Redesigning a nanobody against a DUF2007 domain-containing protein

The target was a DUF2007 domain-containing protein from Bacteroidota: MESHYKKIYSGNFIIIQLLSARLEEAGINPIVKDESHLGLSAVGVSDYQGEIDLYVNENEMDKAGQVIEDTLSRMKSENKD

The starting binder was a nanobody (VHH), numbered sequentially along its chain: QVQLVESGGGLVQAGGSLRLSCAASGLGSSFGLRAWFRRAPGKEREFVAAIGRYIGLTYYADSVKGRFTISRDHAKNTVSLQMNSLRPEDTAVYYCAAADYWIADGRLPPSTMDYWGQGTRVTVSA

Here is the predicted structure of the unmutated complex.
Amino acid sequence: MESHYKKIYSGNFIIIQLLSARLEEAGINPIVKDESHLGLSAVGVSDYQGEIDLYVNENEMDKAGQVIEDTLSRMKSENKD
Amino acid sequence: QVQLVESGGGLVQAGGSLRLSCAASGLGSSFGLRAWFRRAPGKEREFVAAIGRYIGLTYYADSVKGRFTISRDHAKNTVSLQMNSLRPEDTAVYYCAAADYWIADGRLPPSTMDYWGQGTRVTVSA
Repeated sequence: MESHYKKIYSGNFIIIQLLSARLEEAGINPIVKDESHLGLSAVGVSDYQGEIDLYVNENEMDKAGQVIEDTLSRMKSENKD
Repeated sequence: QVQLVESGGGLVQAGGSLRLSCAASGLGSSFGLRAWFRRAPGKEREFVAAIGRYIGLTYYADSVKGRFTISRDHAKNTVSLQMNSLRPEDTAVYYCAAADYWIADGRLPPSTMDYWGQGTRVTVSA
């Protein structure tokens, strides 16, 4: 693991896929990590499939955070504005 | 040594308003997410509101939407909860909480928070 990467989000696979795509559109290449699932594969992992970690370079945190929050805001859209 | 300190709790009549504040201090007090939880007598801690660090995306529990507003002051590293139209069922100890990174959206369980304050009591009389 590169020494300057930091965890910025943790969530389910579907959300991670969307966030990764949006970060890549913004020129950020995140690292996706699902360590909780690999450690439990032998003992019935179905109860853990919702948690995957997303990492970005420390110097990209502000831009990545804005992309992530903006994306999550659009997903929340109840159109009540 | 992150420290979260709540203030602003007290006794208020139903229909009234109260504003809670949470100051954060210590090394590493830049969080991805700040939140308020509450615990009513005999109940488990429940999510109330959260605000993100970057654009200020907010989340609210259904029971408080339209009545409570979470906000933050970057200069003072504080987060506030404006509570309007208070009801007796809002009576609880209110806790400030924070997470180092953004957690899955929706109804955040307490186990997702990395840091907790000591709590401030809010009592809403009929």

All structures and outcomes here were computed, and none was confirmed by experiment.

The first design made the replacements G52Y, Y54L, I55H and G56Y in the binder's CDR2 loop, and predicted target engagement fell relative to its parent, the starting nanobody. Binder Y54 had lain against target M61, D62, G65, Q66 and E69, while positions 54 to 56 made backbone hydrogen bonds to target E69. The variant could not be placed reliably. Tyrosines in place of small, flexible glycines may have crowded the loop.

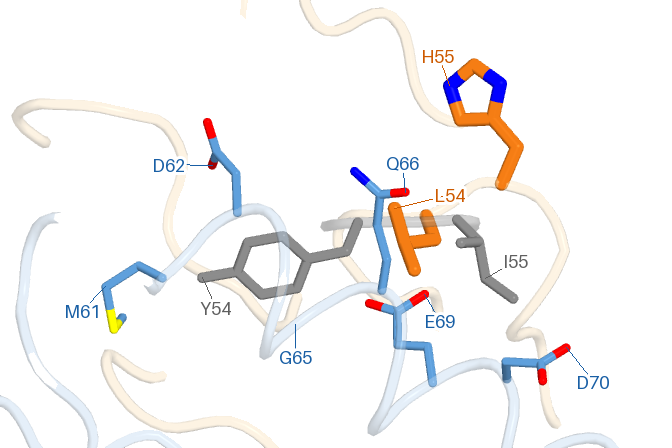
Y54L and I55H are laid onto the parent's pose near target M61, D62, Q66 and E69, with old side chains gray, new ones orange and target residues blue. Dashes in these pictures mark polar contacts in a single prediction; some don't hold up in repeat predictions, and the text doesn't count them.

The way I see it, the next set, R53K, I55V, Y101D and I103R, was a loss for predicted binding. In the parent, binder R53 and I55 made backbone hydrogen bonds to target E69, and Y101 in CDR3 lay along the target strand from K7 to S10. No dependable pose emerged. Trading that broad ring for a short, charged aspartate was a plausible cost, though it was not tested alone.

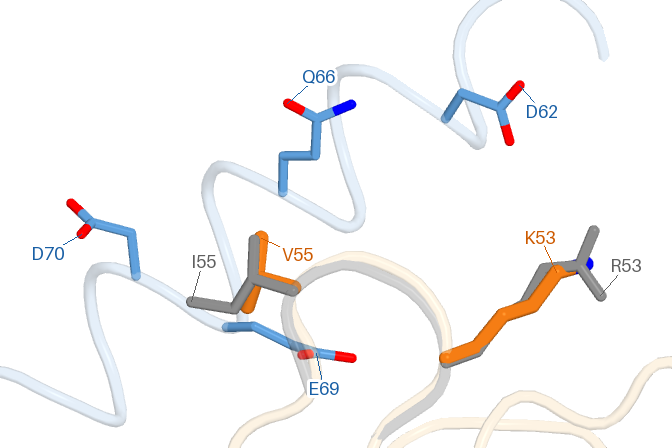
I55V and R53K are laid onto the parent's pose beside target D62, Q66, E69 and D70.

Y54M and D105V in the binder were predicted to weaken binding to the target. Flexible methionine replaced a ring that had rested on the target helix, and valine replaced an aspartate that only grazed target Y9. The new arrangement was too uncertain to explain the loss, and the starting nanobody remained the parent.

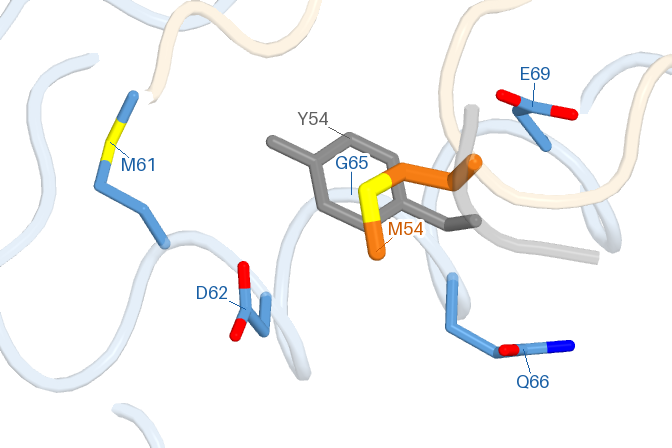
Y54M is shown with target M61, D62, G65, Q66 and E69.

The predicted effect of F31T, W102Y, I103V and A104D on target engagement was a large improvement over the parent. Binder W102 had paired its backbone with target I8 and S10 and touched target Y9, E69 and L72. Y102 kept the pairing, settled against target I8, G65, I68 and E69, and hydrogen bonded to E69. The smaller, hydroxyl-bearing ring may have fitted better between strand and helix.

Binder T31 reached target M61, where F31 had made no steady contact, and V103 stayed peripheral. Binder D104 rested on target Y9 but lost alanine's backbone pairing with target S10. Elsewhere, binder Y54 gained a hydrogen bond to target D62, while binder G56 and L57 lost their backbone bonds to target E69. No single replacement could take the credit, and all four were carried forward as the new parent.

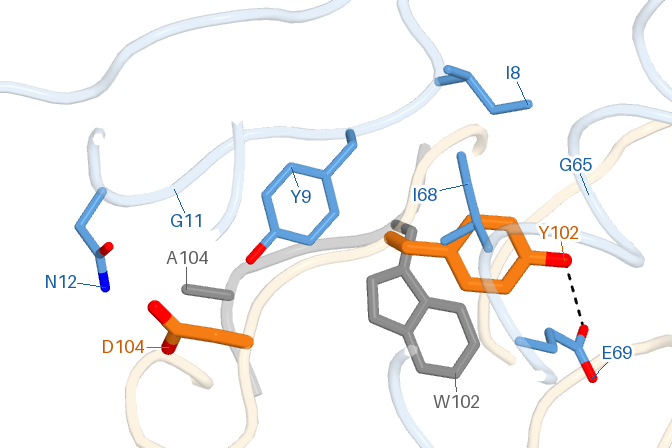
W102Y and A104D are shown with target I8, Y9, G65, I68 and E69.

As I read it, Y101R with R107L was a loss for modelled binding. Binder R101 still lay along target K7 to S10 and added a hydrogen bond to S10, but it brought a positive charge close to target K7. Position 107 made no steady contact before or after, and binder T31 lost target M61. Charge repulsion may have contributed in this design.

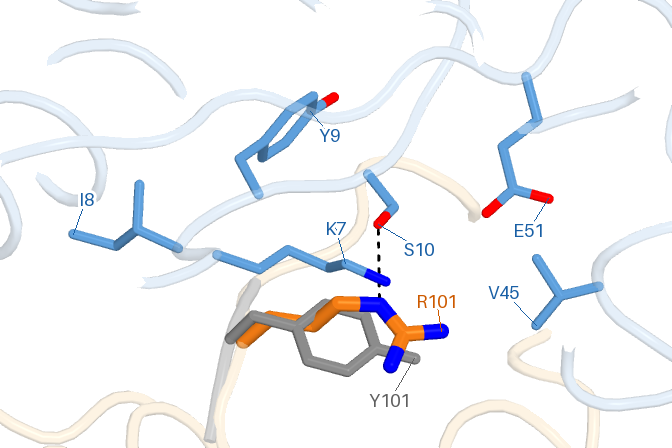
Y101R is shown beside target K7, I8, Y9 and S10.

L57N, Y59V and D104M in the binder were predicted to weaken binding greatly. Binder L57 had covered target E69, L72 and S73, binder Y59 had leaned on target K76, and binder D104 had touched target Y9. The variant had no trustworthy pose, but polar asparagine would plausibly be a poor substitute for leucine against the nonpolar target L72.

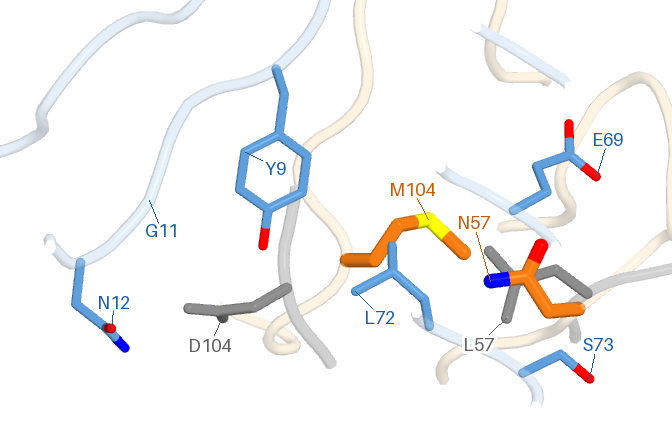
L57N and D104M are shown with target Y9, N12, E69, L72 and S73.

With I55R, Y101L and Y102F, computed target engagement fell far below the parent's. Binder R55 added a salt bridge to target D70, which isoleucine had simply touched. However, binder L101 reached only target K7 and I8, and binder F102, lacking a hydroxyl, kept the backbone pairing but lost the hydrogen bond to target E69. Contacts with target M61 and K76 also lapsed at binder T31 and Y59. Together these losses apparently outweighed the new charge pair.

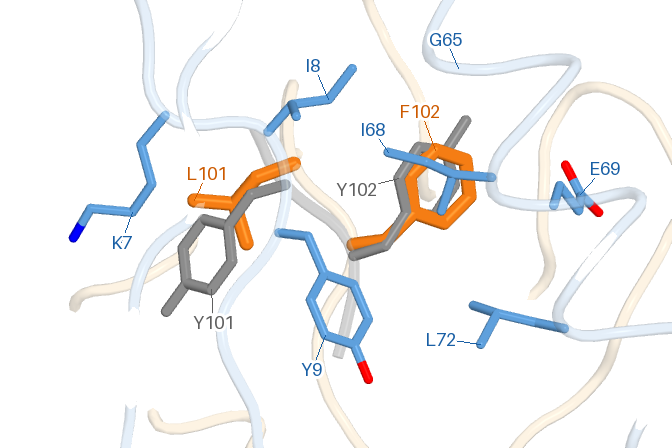
Y102F and Y101L are shown with target K7, I8, Y9, I68 and E69.

To my eye, T31M, G52Y and I55G amounted to a large loss for predicted binding. Binder M31 extended beyond target M61 to I8, D62 and G65, and binder Y52 pressed on target E69, which glycine had only brushed. Meanwhile, binder G55 gave up isoleucine's packing against target E69 and D70 and its backbone bond, and binder Y54, L57 and Y59 also shed contacts. The rearranged bulk may have unseated CDR2.

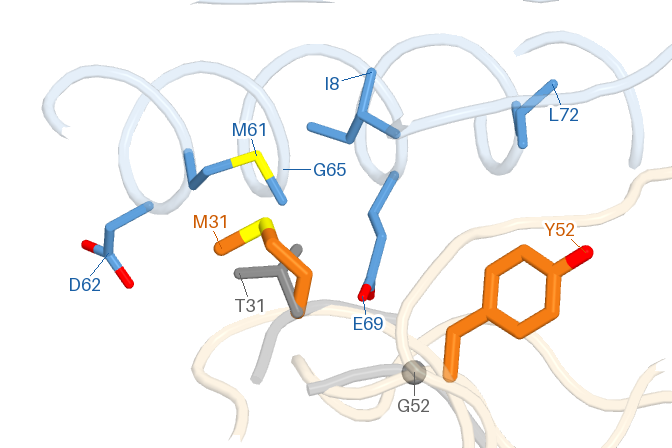
T31M and G52Y are shown with target I8, M61, D62, G65 and E69.

Y54S, T58Q, D100P and Y101R in the binder left predicted binding about as it was. Binder S54 kept its backbone bond to target E69 but lost the ring's packing and its hydrogen bond to target D62. Binder Q58 lost the backbone bond to target K76, P100 remained marginal, and R101 touched only target K7 and I8. A new hydrogen bond from binder T31 to target D62 may have compensated, but the contacts did not fully explain this tolerance. The parent was kept.

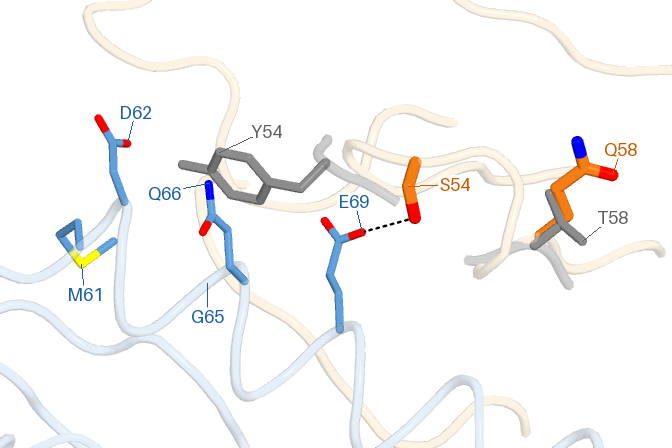
Y54S and T58Q are shown with target M61, D62, G65, Q66 and E69.

The predicted effect of D100Y, V103I, D104P and R107Y was a large reduction in target engagement. Binder positions 100 and 103 stayed at the fringe, and 107 still had no steady contact. Binder P104 touched target G11 instead of Y9, and binder L57 lost its packing on target E69. Proline restricts the backbone and has no amide hydrogen to donate, which might have distorted CDR3, but the contact changes were small for such a drop.

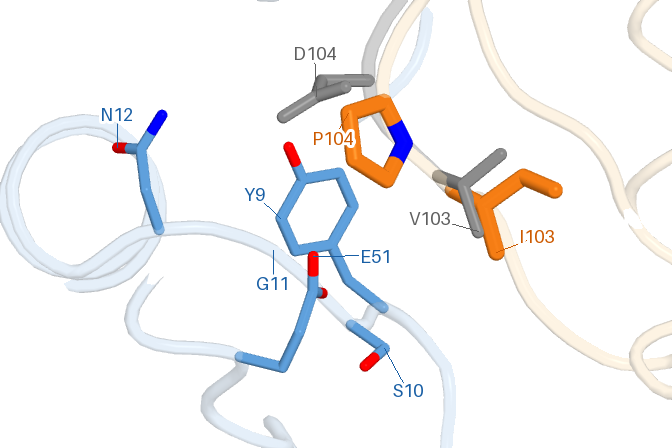
D104P and V103I are shown with target Y9, S10, G11 and N12.

The way I see it, R53G with Y102W was a large loss for expected binding. Binder R53 had made a backbone bond to target E69, and binder Y102 had bridged the target's strand and helix. No reliable complex was obtained. Restoring tryptophan removed the hydroxyl and added bulk, so the result fitted a preference for tyrosine, although glycine could also have loosened CDR2.

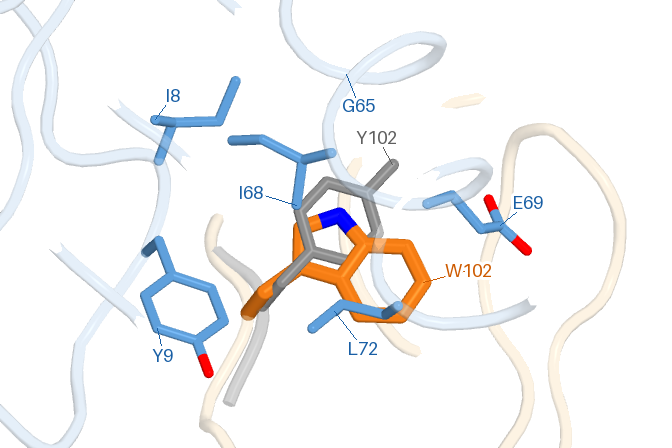
Y102W is shown among target I8, Y9, G65, I68, E69 and L72.

I55R and Y101M in the binder weakened modelled binding. Binder R55 again formed a salt bridge with target D70, while binder M101 kept target K7, I8 and S10 but lost Y9. Binder D104 gained hydrogen bonds to target N12, and binder Y59 left target K76. Added polar contacts were not enough, perhaps because exposed ones compete with water, or because methionine covered the strand less well than tyrosine.

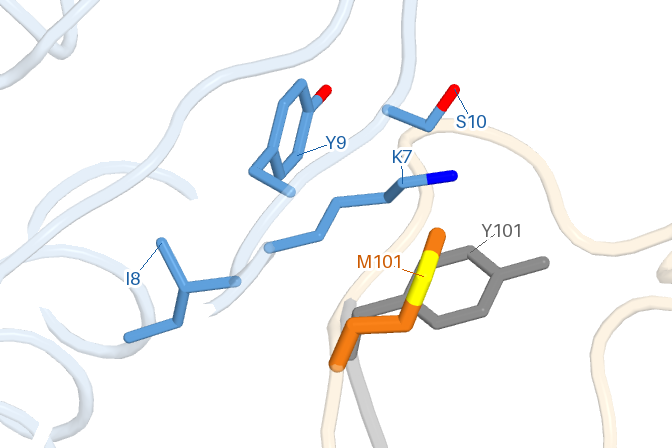
Y101M is shown beside target K7, I8, Y9 and S10.

With T31L, G32L and L57I, predicted target engagement improved relative to the parent. In CDR1, L31 lost threonine's contact with target M61, but L32 reached target I8, a nonpolar contact that glycine had not offered. Binder I57 retained target E69, L72 and S73 and picked up K76 as binder Y59 released it. Binder G56 regained its backbone bond to target E69, and binder D104 bonded to the backbone of target N12. Better nonpolar packing was a plausible cause, and all three replacements entered the new parent.

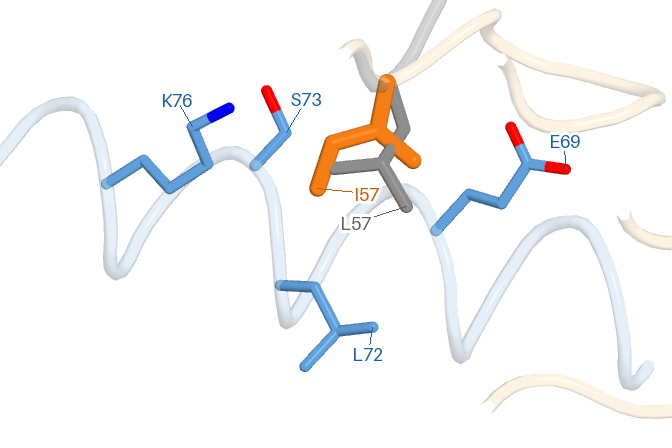
L57I is shown with target E69, L72, S73 and K76.

I read G52Y, Y101F and D104Y as a loss for predicted binding. Binder Y52 added packing on target E69 and L72, and binder F101 covered target K7 to S10. Binder D104 had hydrogen bonded to target Y9 and the backbones of S10 and N12, whereas Y104 lay against target Y9, L72 and M75 without those bonds. The extra packing seemingly did not repay the loss of that polar network.

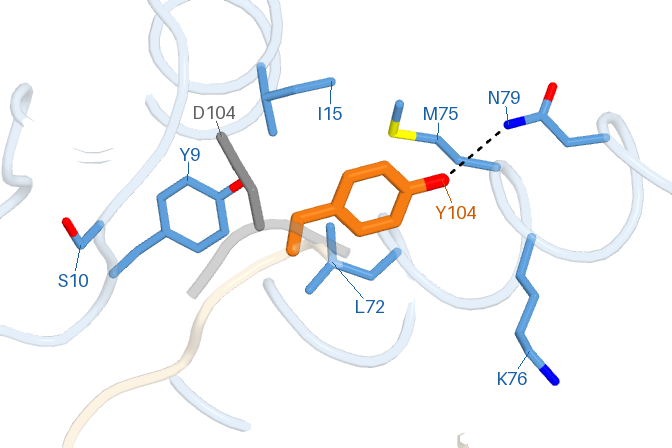
D104Y is shown with target Y9, S10, L72 and M75.

Y54N, Y101F, Y102Q and D104T in the binder were predicted to weaken binding sharply. The old residues had gripped both surfaces, with Y54 on the target helix, Y101 and D104 along the strand, and Y102 between them. The variant's placement was unresolved. Losing the ring at binder 102 was a reasonable suspect, but its share could not be separated.

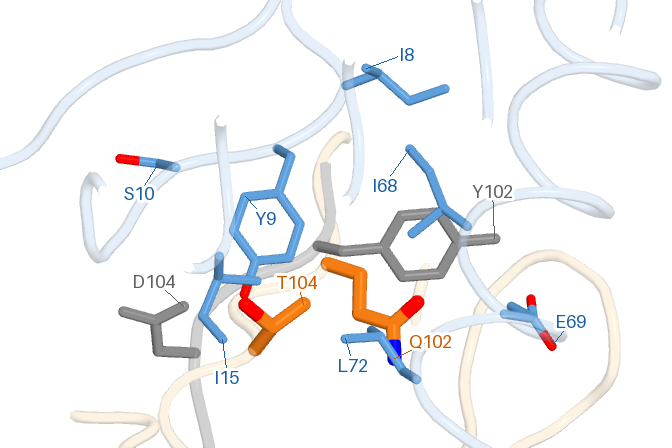
Y102Q and D104T are laid onto the parent's pose near target I8, Y9, S10, I68 and E69.

The computed effect of Y54F and D105E on target engagement was an improvement over the parent. Binder F54 kept the packing on target D62, G65, Q66 and E69 but lost tyrosine's hydrogen bond to D62, which instead formed a salt bridge with binder R53. Binder D105 had made no steady contact, whereas E105 formed a salt bridge with target K76, probably thanks to its longer reach. Both replacements were kept, with their separate contributions unknown.

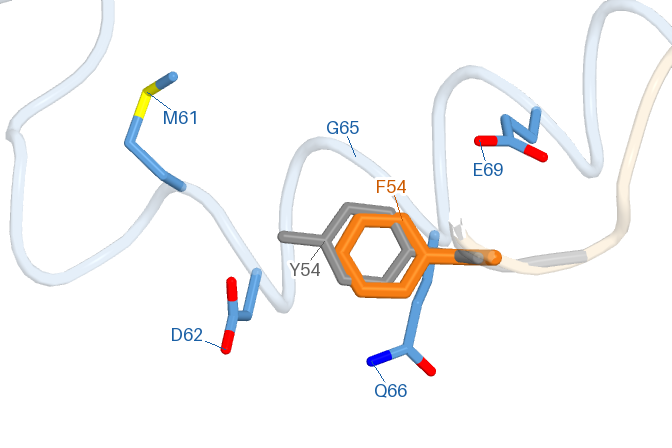
Y54F is shown with target M61, D62, G65, Q66 and E69.

This design was the best overall, with a confidently modelled interface and far better predicted binding than the start: QVQLVESGGGLVQAGGSLRLSCAASGLGSSLLLRAWFRRAPGKEREFVAAIGRFIGITYYADSVKGRFTISRDHAKNTVSLQMNSLRPEDTAVYYCAAADYYVDEGRLPPSTMDYWGQGTRVTVSA

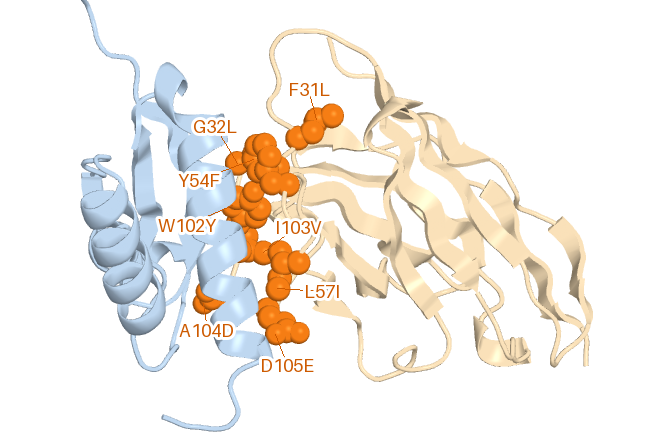
The final complex is shown with the target pale blue, the binder pale orange and side chains that differ from the start as orange spheres.

The predictions favored a binder that held both the target's K7 to G11 strand and its M61 to K76 helix, although every positional preference was inferred from grouped replacements. In CDR3, they favored tyrosine at 102, pairing with the strand and hydrogen bonding to target E69. Around it, they favored tyrosine at 101 along the strand, aspartate at 104 bonding to target Y9 and N12, and glutamate at 105 reaching target K76. In CDR1, leucine at 32 supplied nonpolar contact with target I8.

In CDR2, the predictions favored backbone bonds from positions 53 to 56 to target E69, arginine at 53 near target D62, and a branched nonpolar residue at 57 against target L72. Phenylalanine served at binder 54 without a hydroxyl, though serine was tolerated in one combination. They disfavored designs that put tyrosine at binder 52, replaced binder Y102 or D104, or gave up isoleucine at 55, even for a salt bridge to target D70.